# A nanobody against glutamate 5-kinase, edit by edit

The starting design was a 123-residue nanobody set against a bacterial glutamate 5-kinase sequence, possibly a single domain of the enzyme. All structures and binding outcomes here were predicted by a model, not measured.

Target: MGTRFFSRDQGLGAFKLWLLHGKPVSGRVYVDEGAARAVCCNASLLPVGITGVEGSFSAGDAVSVCDQEGRELARGIVDYSSEELEAVKGLRSQEAAEVLPHTSPDAIHRDYLVLVE

Starting design: EVQLVESGGGVVQPGGSLRLSCAASGFAVSKLIMYWYRQAAGIERELIASIFKSGDPAYVDSVKGRFTISRDNSENTMYLQMNSLRAEDTGLYYCAALLTPSGYRPSDRRKYWGQGTLVTVSS

Co-folded model of the target and the binder:
């Protein structure tokens, strides 16, 4: 079996269970209040809203998304390594392009971001 | 305070090679994210290569395969080996370093710049 199949409804549930319970997180990403609200409203996490990065991870790894008090809000699949996020955290996309040769518009796309509550 | 001094610029023919150096003082290069930028006349300064604290490099497409960024932690120096140089590589080359202390406060980041070294690729 080469490809894991998800139906639309079962796929969201299975992905959520896998991300919250089946896949270990490789690090933490801390977000400001505006980004925390945006994530809770089904928005992608952008580098500009990130205030801190903890752990060592690669693009494609699962991470915890935490508020400034350290409370886990969500988990998601990052588009950046931990070192790349350290360079671009707090920067808008124009500024990010000045410090990384290749950038993604999202740190975590909303399709790969799951609230823990 | 981090200070950065570039050297190794000069005049070279197309197809030639140069090696740029960026000597750092005030902080260990192994604890910095470091960069090479270039600026051609009348153009905004552009990032061309970076080297992370781990030593992993990244490049823009226009230099990938021709340029190699590296560092020597014992000499506290970063390098840019430039091969297969073209006329469009002509410009002022800047070394930069980013100090991002561990933690999650954006106010702790500091960026430092060298004064630049000139590279001219002409026949």

Numbering is sequential along each chain and follows no antibody scheme.

The binder's framework lay against target residues 98–101: Leu47 packed along that stretch, Val60 met Pro101, and Tyr37 hydrogen-bonded to the Glu98 backbone. In CDR1, the first binding loop, Ile33 and Tyr35 rested on target Ala87 and Val99, respectively.

In CDR2, Phe52 lay against target Glu83, Glu84 and Leu100. Binder Ser54 hydrogen-bonded to Glu83, Asp56 sat near that same acid, and Ala58 met target Pro101. In CDR3, Leu98 touched target Ala87, while Arg109 bonded to the backbone of target Ala87 and Lys89 and leaned on Leu91.

## Step 1: Tyr104Arg

Tyr104Arg, in CDR3, was a large predicted gain for binding. Tyrosine had only grazed target Thr51, Gly52 and Lys89. Arginine packed against target Tyr30 and hydrogen-bonded through its backbone to Thr51 and Gln68, while binder Pro101 gained a backbone bond to target Lys89. The loop probably sat more snugly, and this variant became the working design.

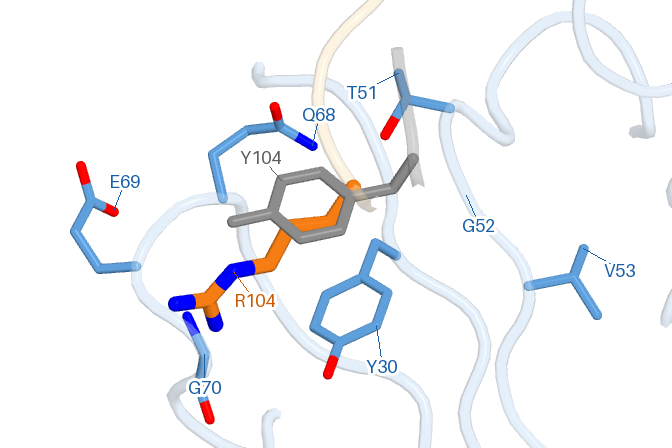
Tyr104Arg, with the old side chain gray and the new one orange, beside target Tyr30, Thr51 and Gln68 in blue. Throughout, dashed lines are the polar contacts of just the one model drawn; the discussion ignores those that don't recur across predictions.

## Step 2: Arg109Asn

According to the prediction, the Arg109Asn variant bound about as well as the working design. Arginine's contacts with target Ala87 and Leu91 gave way to a hydrogen bond to the Glu86 backbone, and binder Lys53 gained a backbone bond to target Glu83. These changes may have balanced out. Arginine stayed.

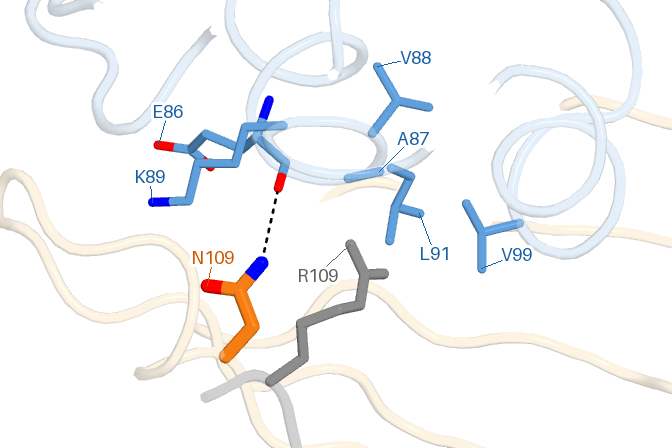
Arg109Asn beside target Glu86, Ala87 and Leu91.

## Step 3: Arg104Asp

Arg104Asp left the binder's predicted hold far looser and was discarded. No reliable pose emerged. Plausibly, the short aspartate lost arginine's packing against target Tyr30 and brought negative charge near target Glu69.

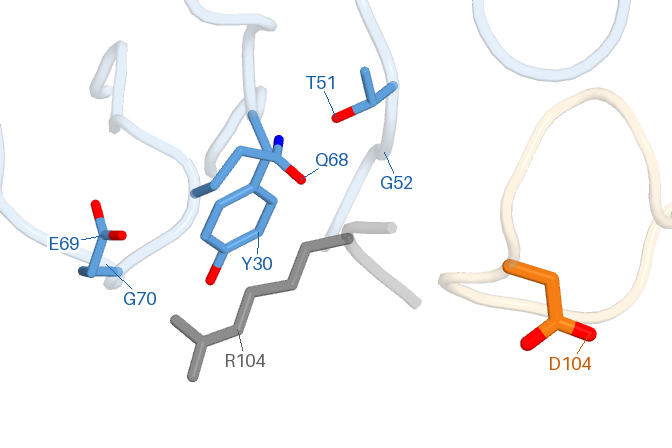
Arg104Asp laid onto the earlier design's pose, with target Tyr30, Gln68 and Glu69.

## Step 4: Pro106Ser

The model's guess was that Pro106Ser left binding essentially unchanged. This CDR3 proline had rested on target Thr51. Serine instead bonded to target Lys89 through backbone and side chain, and binder Arg104 reached the target's Glu69 backbone. The new bonds perhaps only offset the loss of proline's packing and rigidity. Proline stayed.

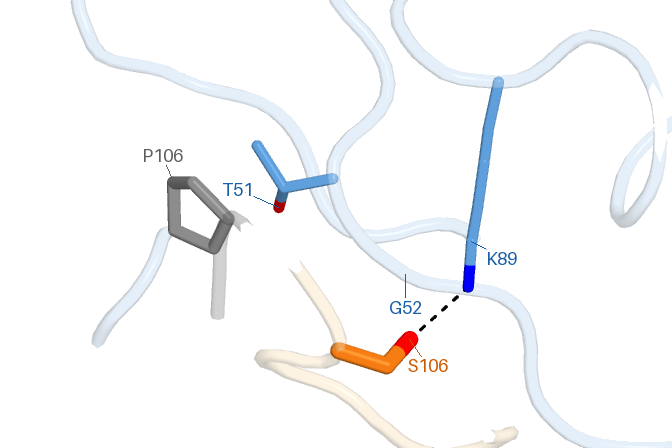
Pro106Ser, with the old binder laid onto the new pose, near target Thr51 and Lys89.

## Step 5: Arg104Pro

With Arg104Pro, the modelled binder may well have bound just as before. Proline, which lacks a backbone NH, lost the bonds to target Thr51 and Gln68 but still lay against Tyr30. That suggested the Tyr30 contact mattered more than those bonds or a positive charge. The working design kept arginine.

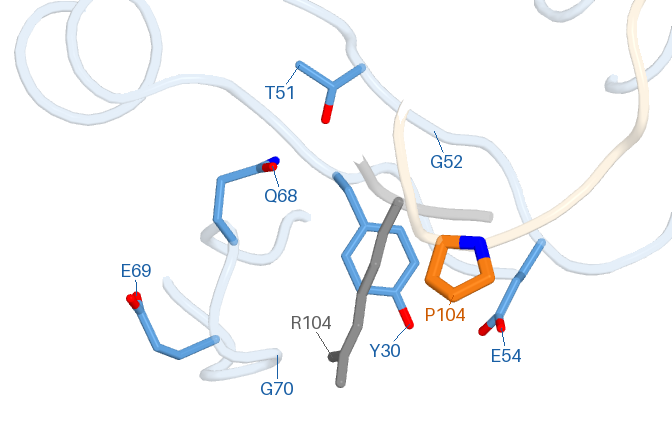
Arg104Pro beside target Tyr30, Thr51 and Gln68.

## Step 6: Arg105Tyr

With Arg105Tyr in place, predicted binding stayed about level. This CDR3 arginine had only brushed target Thr51 and Gln68, whereas tyrosine packed against Gln68 and hydrogen-bonded to its backbone. The closer contact brought no evident benefit, and the edit was set aside.

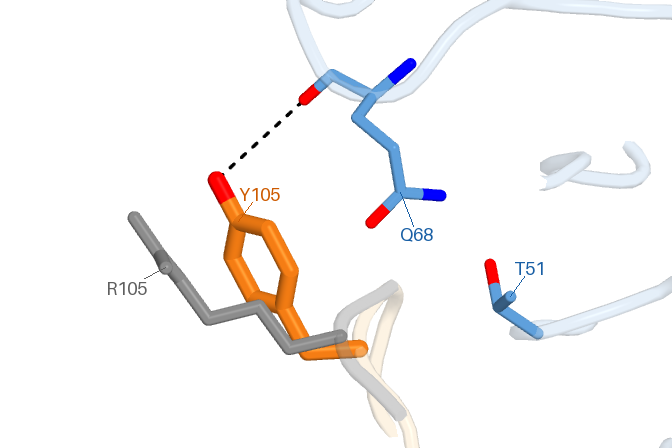
Arg105Tyr next to target Thr51 and Gln68.

## Step 7: Arg109Tyr

Arg109Tyr was a large loss for predicted binding and was dropped. Arginine had bonded to the target's Ala87 backbone and leaned on Leu91, but the variant could not be placed with confidence. A rigid aromatic ring may fit poorly where a slimmer polar side chain can reach the target backbone.

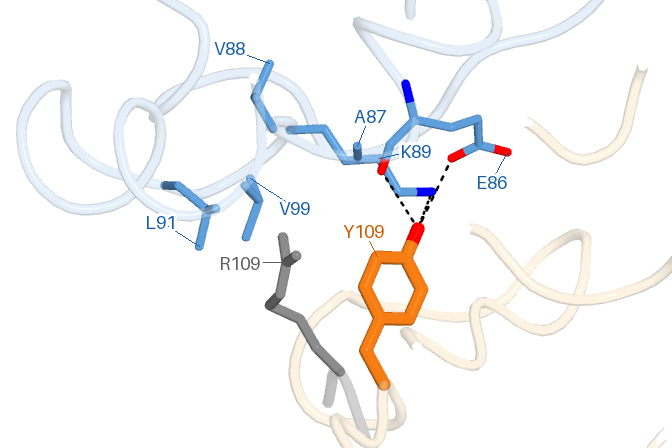
Arg109Tyr near target Ala87, Lys89 and Leu91.

## Step 8: Pro101Thr

According to the prediction, the binder's Pro101Thr variant bound better than the working design. Both residues made a backbone hydrogen bond to target Lys89. The difference lay further along CDR3, where Arg104 now packed against target Glu69 and bonded to its backbone. Removing proline's constraint may have let the loop settle. The edit was carried forward.

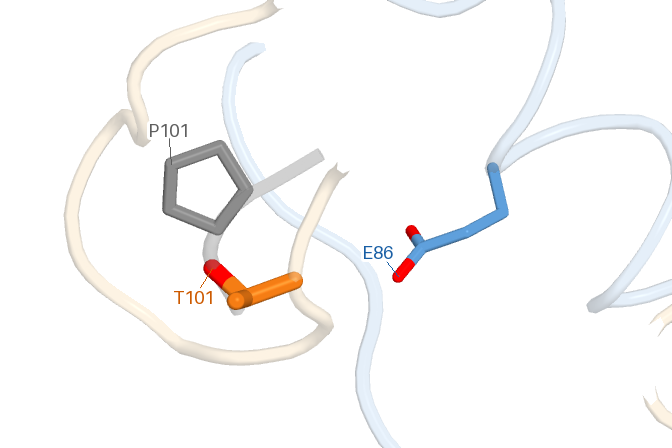
Binder edit Pro101Thr with target Glu86.

## Step 9: Phe52His

Phe52His left the computed hold on the target much looser, so phenylalanine stayed. Its ring had covered target Glu83, Glu84 and Leu100, while the variant had no dependable pose. Smaller, more polar histidine probably made a poorer partner for leucine and the glutamates' hydrocarbon stems.

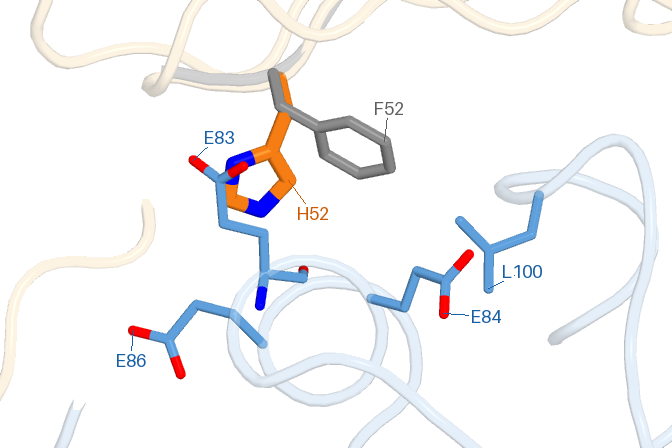
Phe52His laid onto the earlier design's pose, with target Glu83, Glu84 and Leu100.

## Step 10: Arg104Tyr

The model's guess was that Arg104Tyr weakened binding. Restoring tyrosine gave up the contacts with target Tyr30 and Glu69 for a glancing touch on Thr51 and Gln68. This again pointed to the value of packing against Tyr30, and arginine was retained.

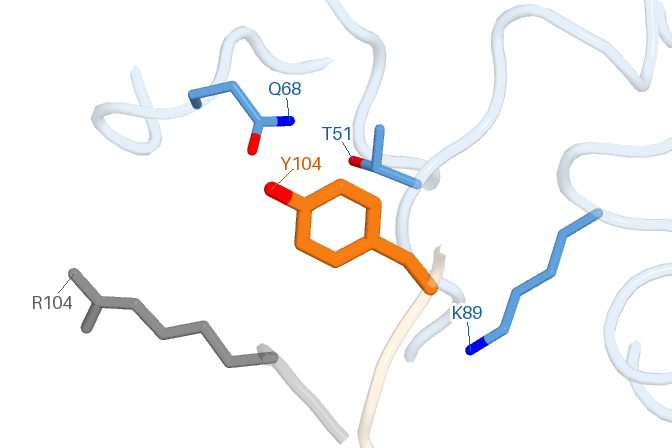
Arg104Tyr, with the old binder laid onto the new pose, near target Thr51, Gln68 and Lys89.

## Step 11: Asp56Ser

With Asp56Ser, the binder was expected to bind much as before. Serine removed a negative charge near target Glu83 but made little contact itself. The apparent repulsion may have cost little, and aspartate remained.

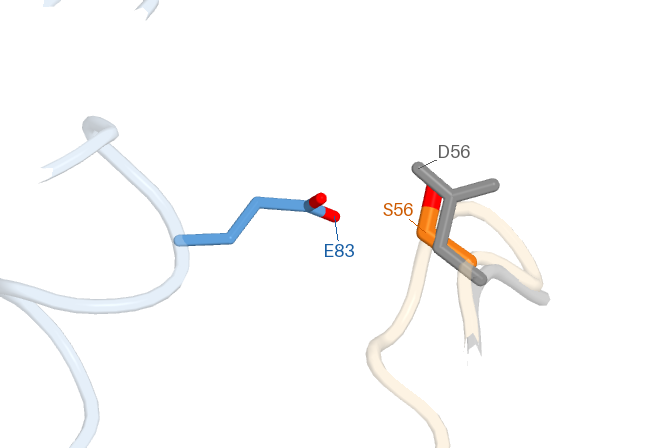
Asp56Ser beside target Glu83.

## Step 12: Lys53Ser

With Lys53Ser in place, predicted binding fell sharply. This CDR2 lysine had scarcely touched target Glu83 and the variant's pose was uncertain, so direct contacts did not explain the loss. Its positive charge may have complemented the target's acidic helix from a distance. Lysine was kept.

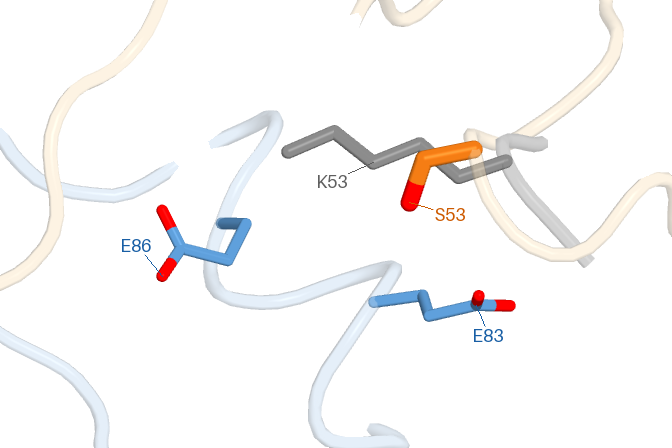
Lys53Ser near target Glu83 and Glu86.

## Step 13: Ala58Glu

Ala58Glu was a heavy loss for computed binding and was rejected. Alanine had sat against target Pro101, and no convincing pose emerged with glutamate. The larger, charged side chain may have crowded that spot or been repelled by target Glu84.

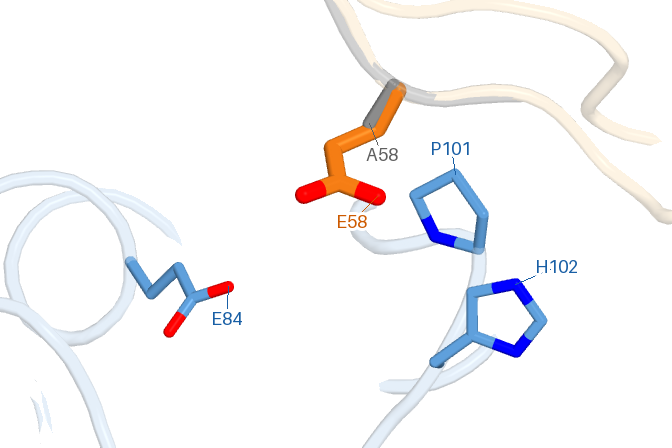
Ala58Glu laid onto the earlier design's pose, with target Glu84, Pro101 and His102.

## Step 14: Ser54Asp

According to the prediction, the Ser54Asp variant bound far worse than the working design. Serine had held target Glu83 through both backbone and hydroxyl. The variant could not be reliably placed, but swapping a hydrogen-bond donor for a carboxylate probably set two negative charges against each other. Serine stayed.

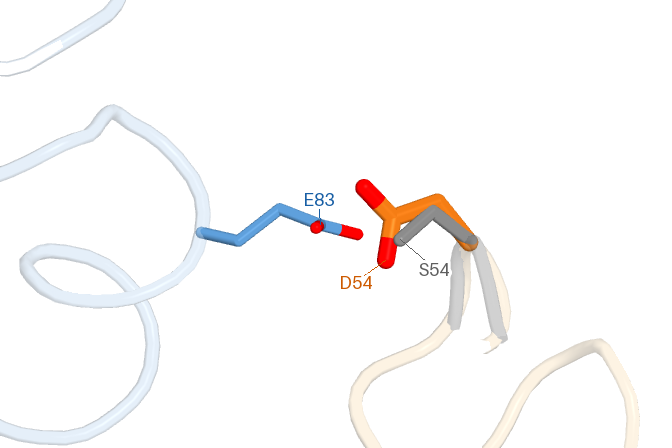
Ser54Asp next to target Glu83.

## Step 15: Ser50Asn

Ser50Asn left the binder's predicted hold tighter and joined the working design. At this CDR2 position, both residues only skimmed target Pro101. Binder Lys53, however, gained a salt bridge to target Glu86, suggesting an indirect benefit through the seating of the loop.

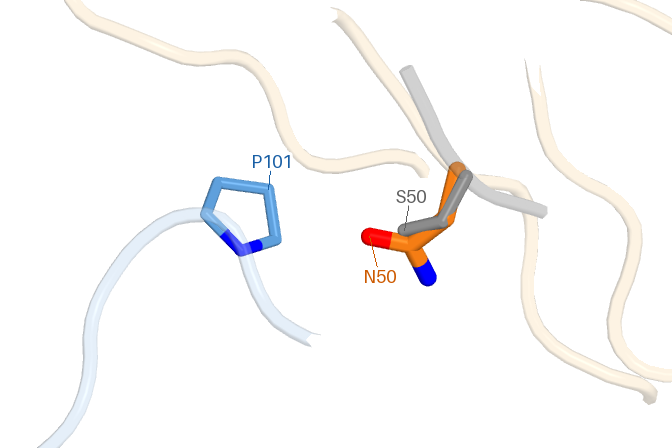
Ser50Asn beside target Pro101.

## Step 16: Arg109Asn

The model's guess was that Arg109Asn, made in the updated working design, weakened binding. Asparagine again exchanged target Ala87 and Leu91 for the Glu86 backbone. Binder Thr100 gained a bond to target Glu86, but Arg104 lost its bond to the target's Glu69 backbone. That bond had not been there to lose in step 2, which may explain the different outcome. Arginine was kept.

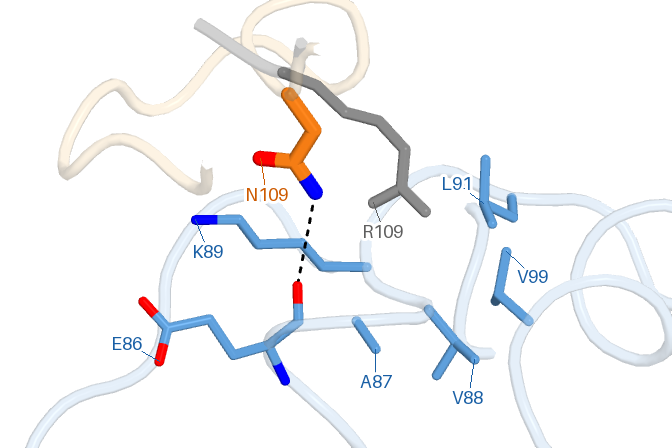
Arg109Asn near target Glu86, Ala87 and Leu91.

## What this target wants from a binder

The best design carried Tyr104Arg, Pro101Thr and Ser50Asn. It was predicted to bind far better than the start, with a confidently modelled interface.

Final design: EVQLVESGGGVVQPGGSLRLSCAASGFAVSKLIMYWYRQAAGIERELIANIFKSGDPAYVDSVKGRFTISRDNSENTMYLQMNSLRAEDTGLYYCAALLTTSGRRPSDRRKYWGQGTLVTVSS

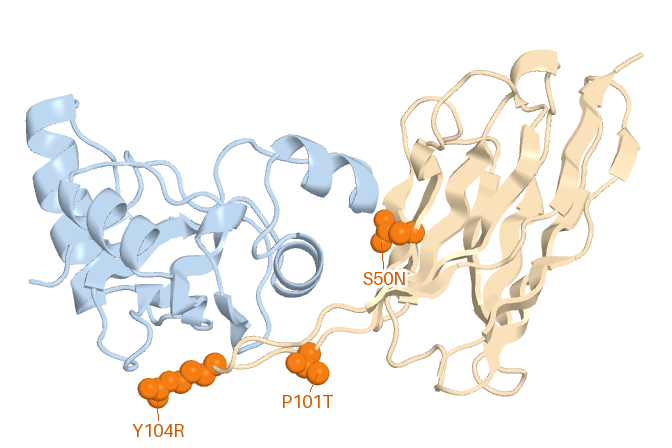
The final complex, with the target pale blue, the binder pale orange and the side chains that differ from the start as orange spheres.

Against the target's acidic helix around Glu83, the predictions favor a CDR2 with a hydrophobic ring at 52, a positive charge at 53 and a small hydrogen-bond donor at 54. Near target Pro101, they favor a compact alanine at binder 58 and asparagine over serine at 50. Binder Tyr35, Tyr37, Leu47 and Val60 cover target residues 98–101, although none was varied.

In CDR3, they favor a residue at 104 that packs against target Tyr30, as arginine and proline both did, and threonine over proline at binder 101. At 109 they favor arginine, which can reach the target backbone while resting on Leu91. Binder positions 56, 105 and 106 each tolerated the one alternative tried.

The predictions argue against acidic side chains at binder 54, 58 and 104, tyrosine at 104 or 109, histidine at 52, and serine in place of the lysine at 53.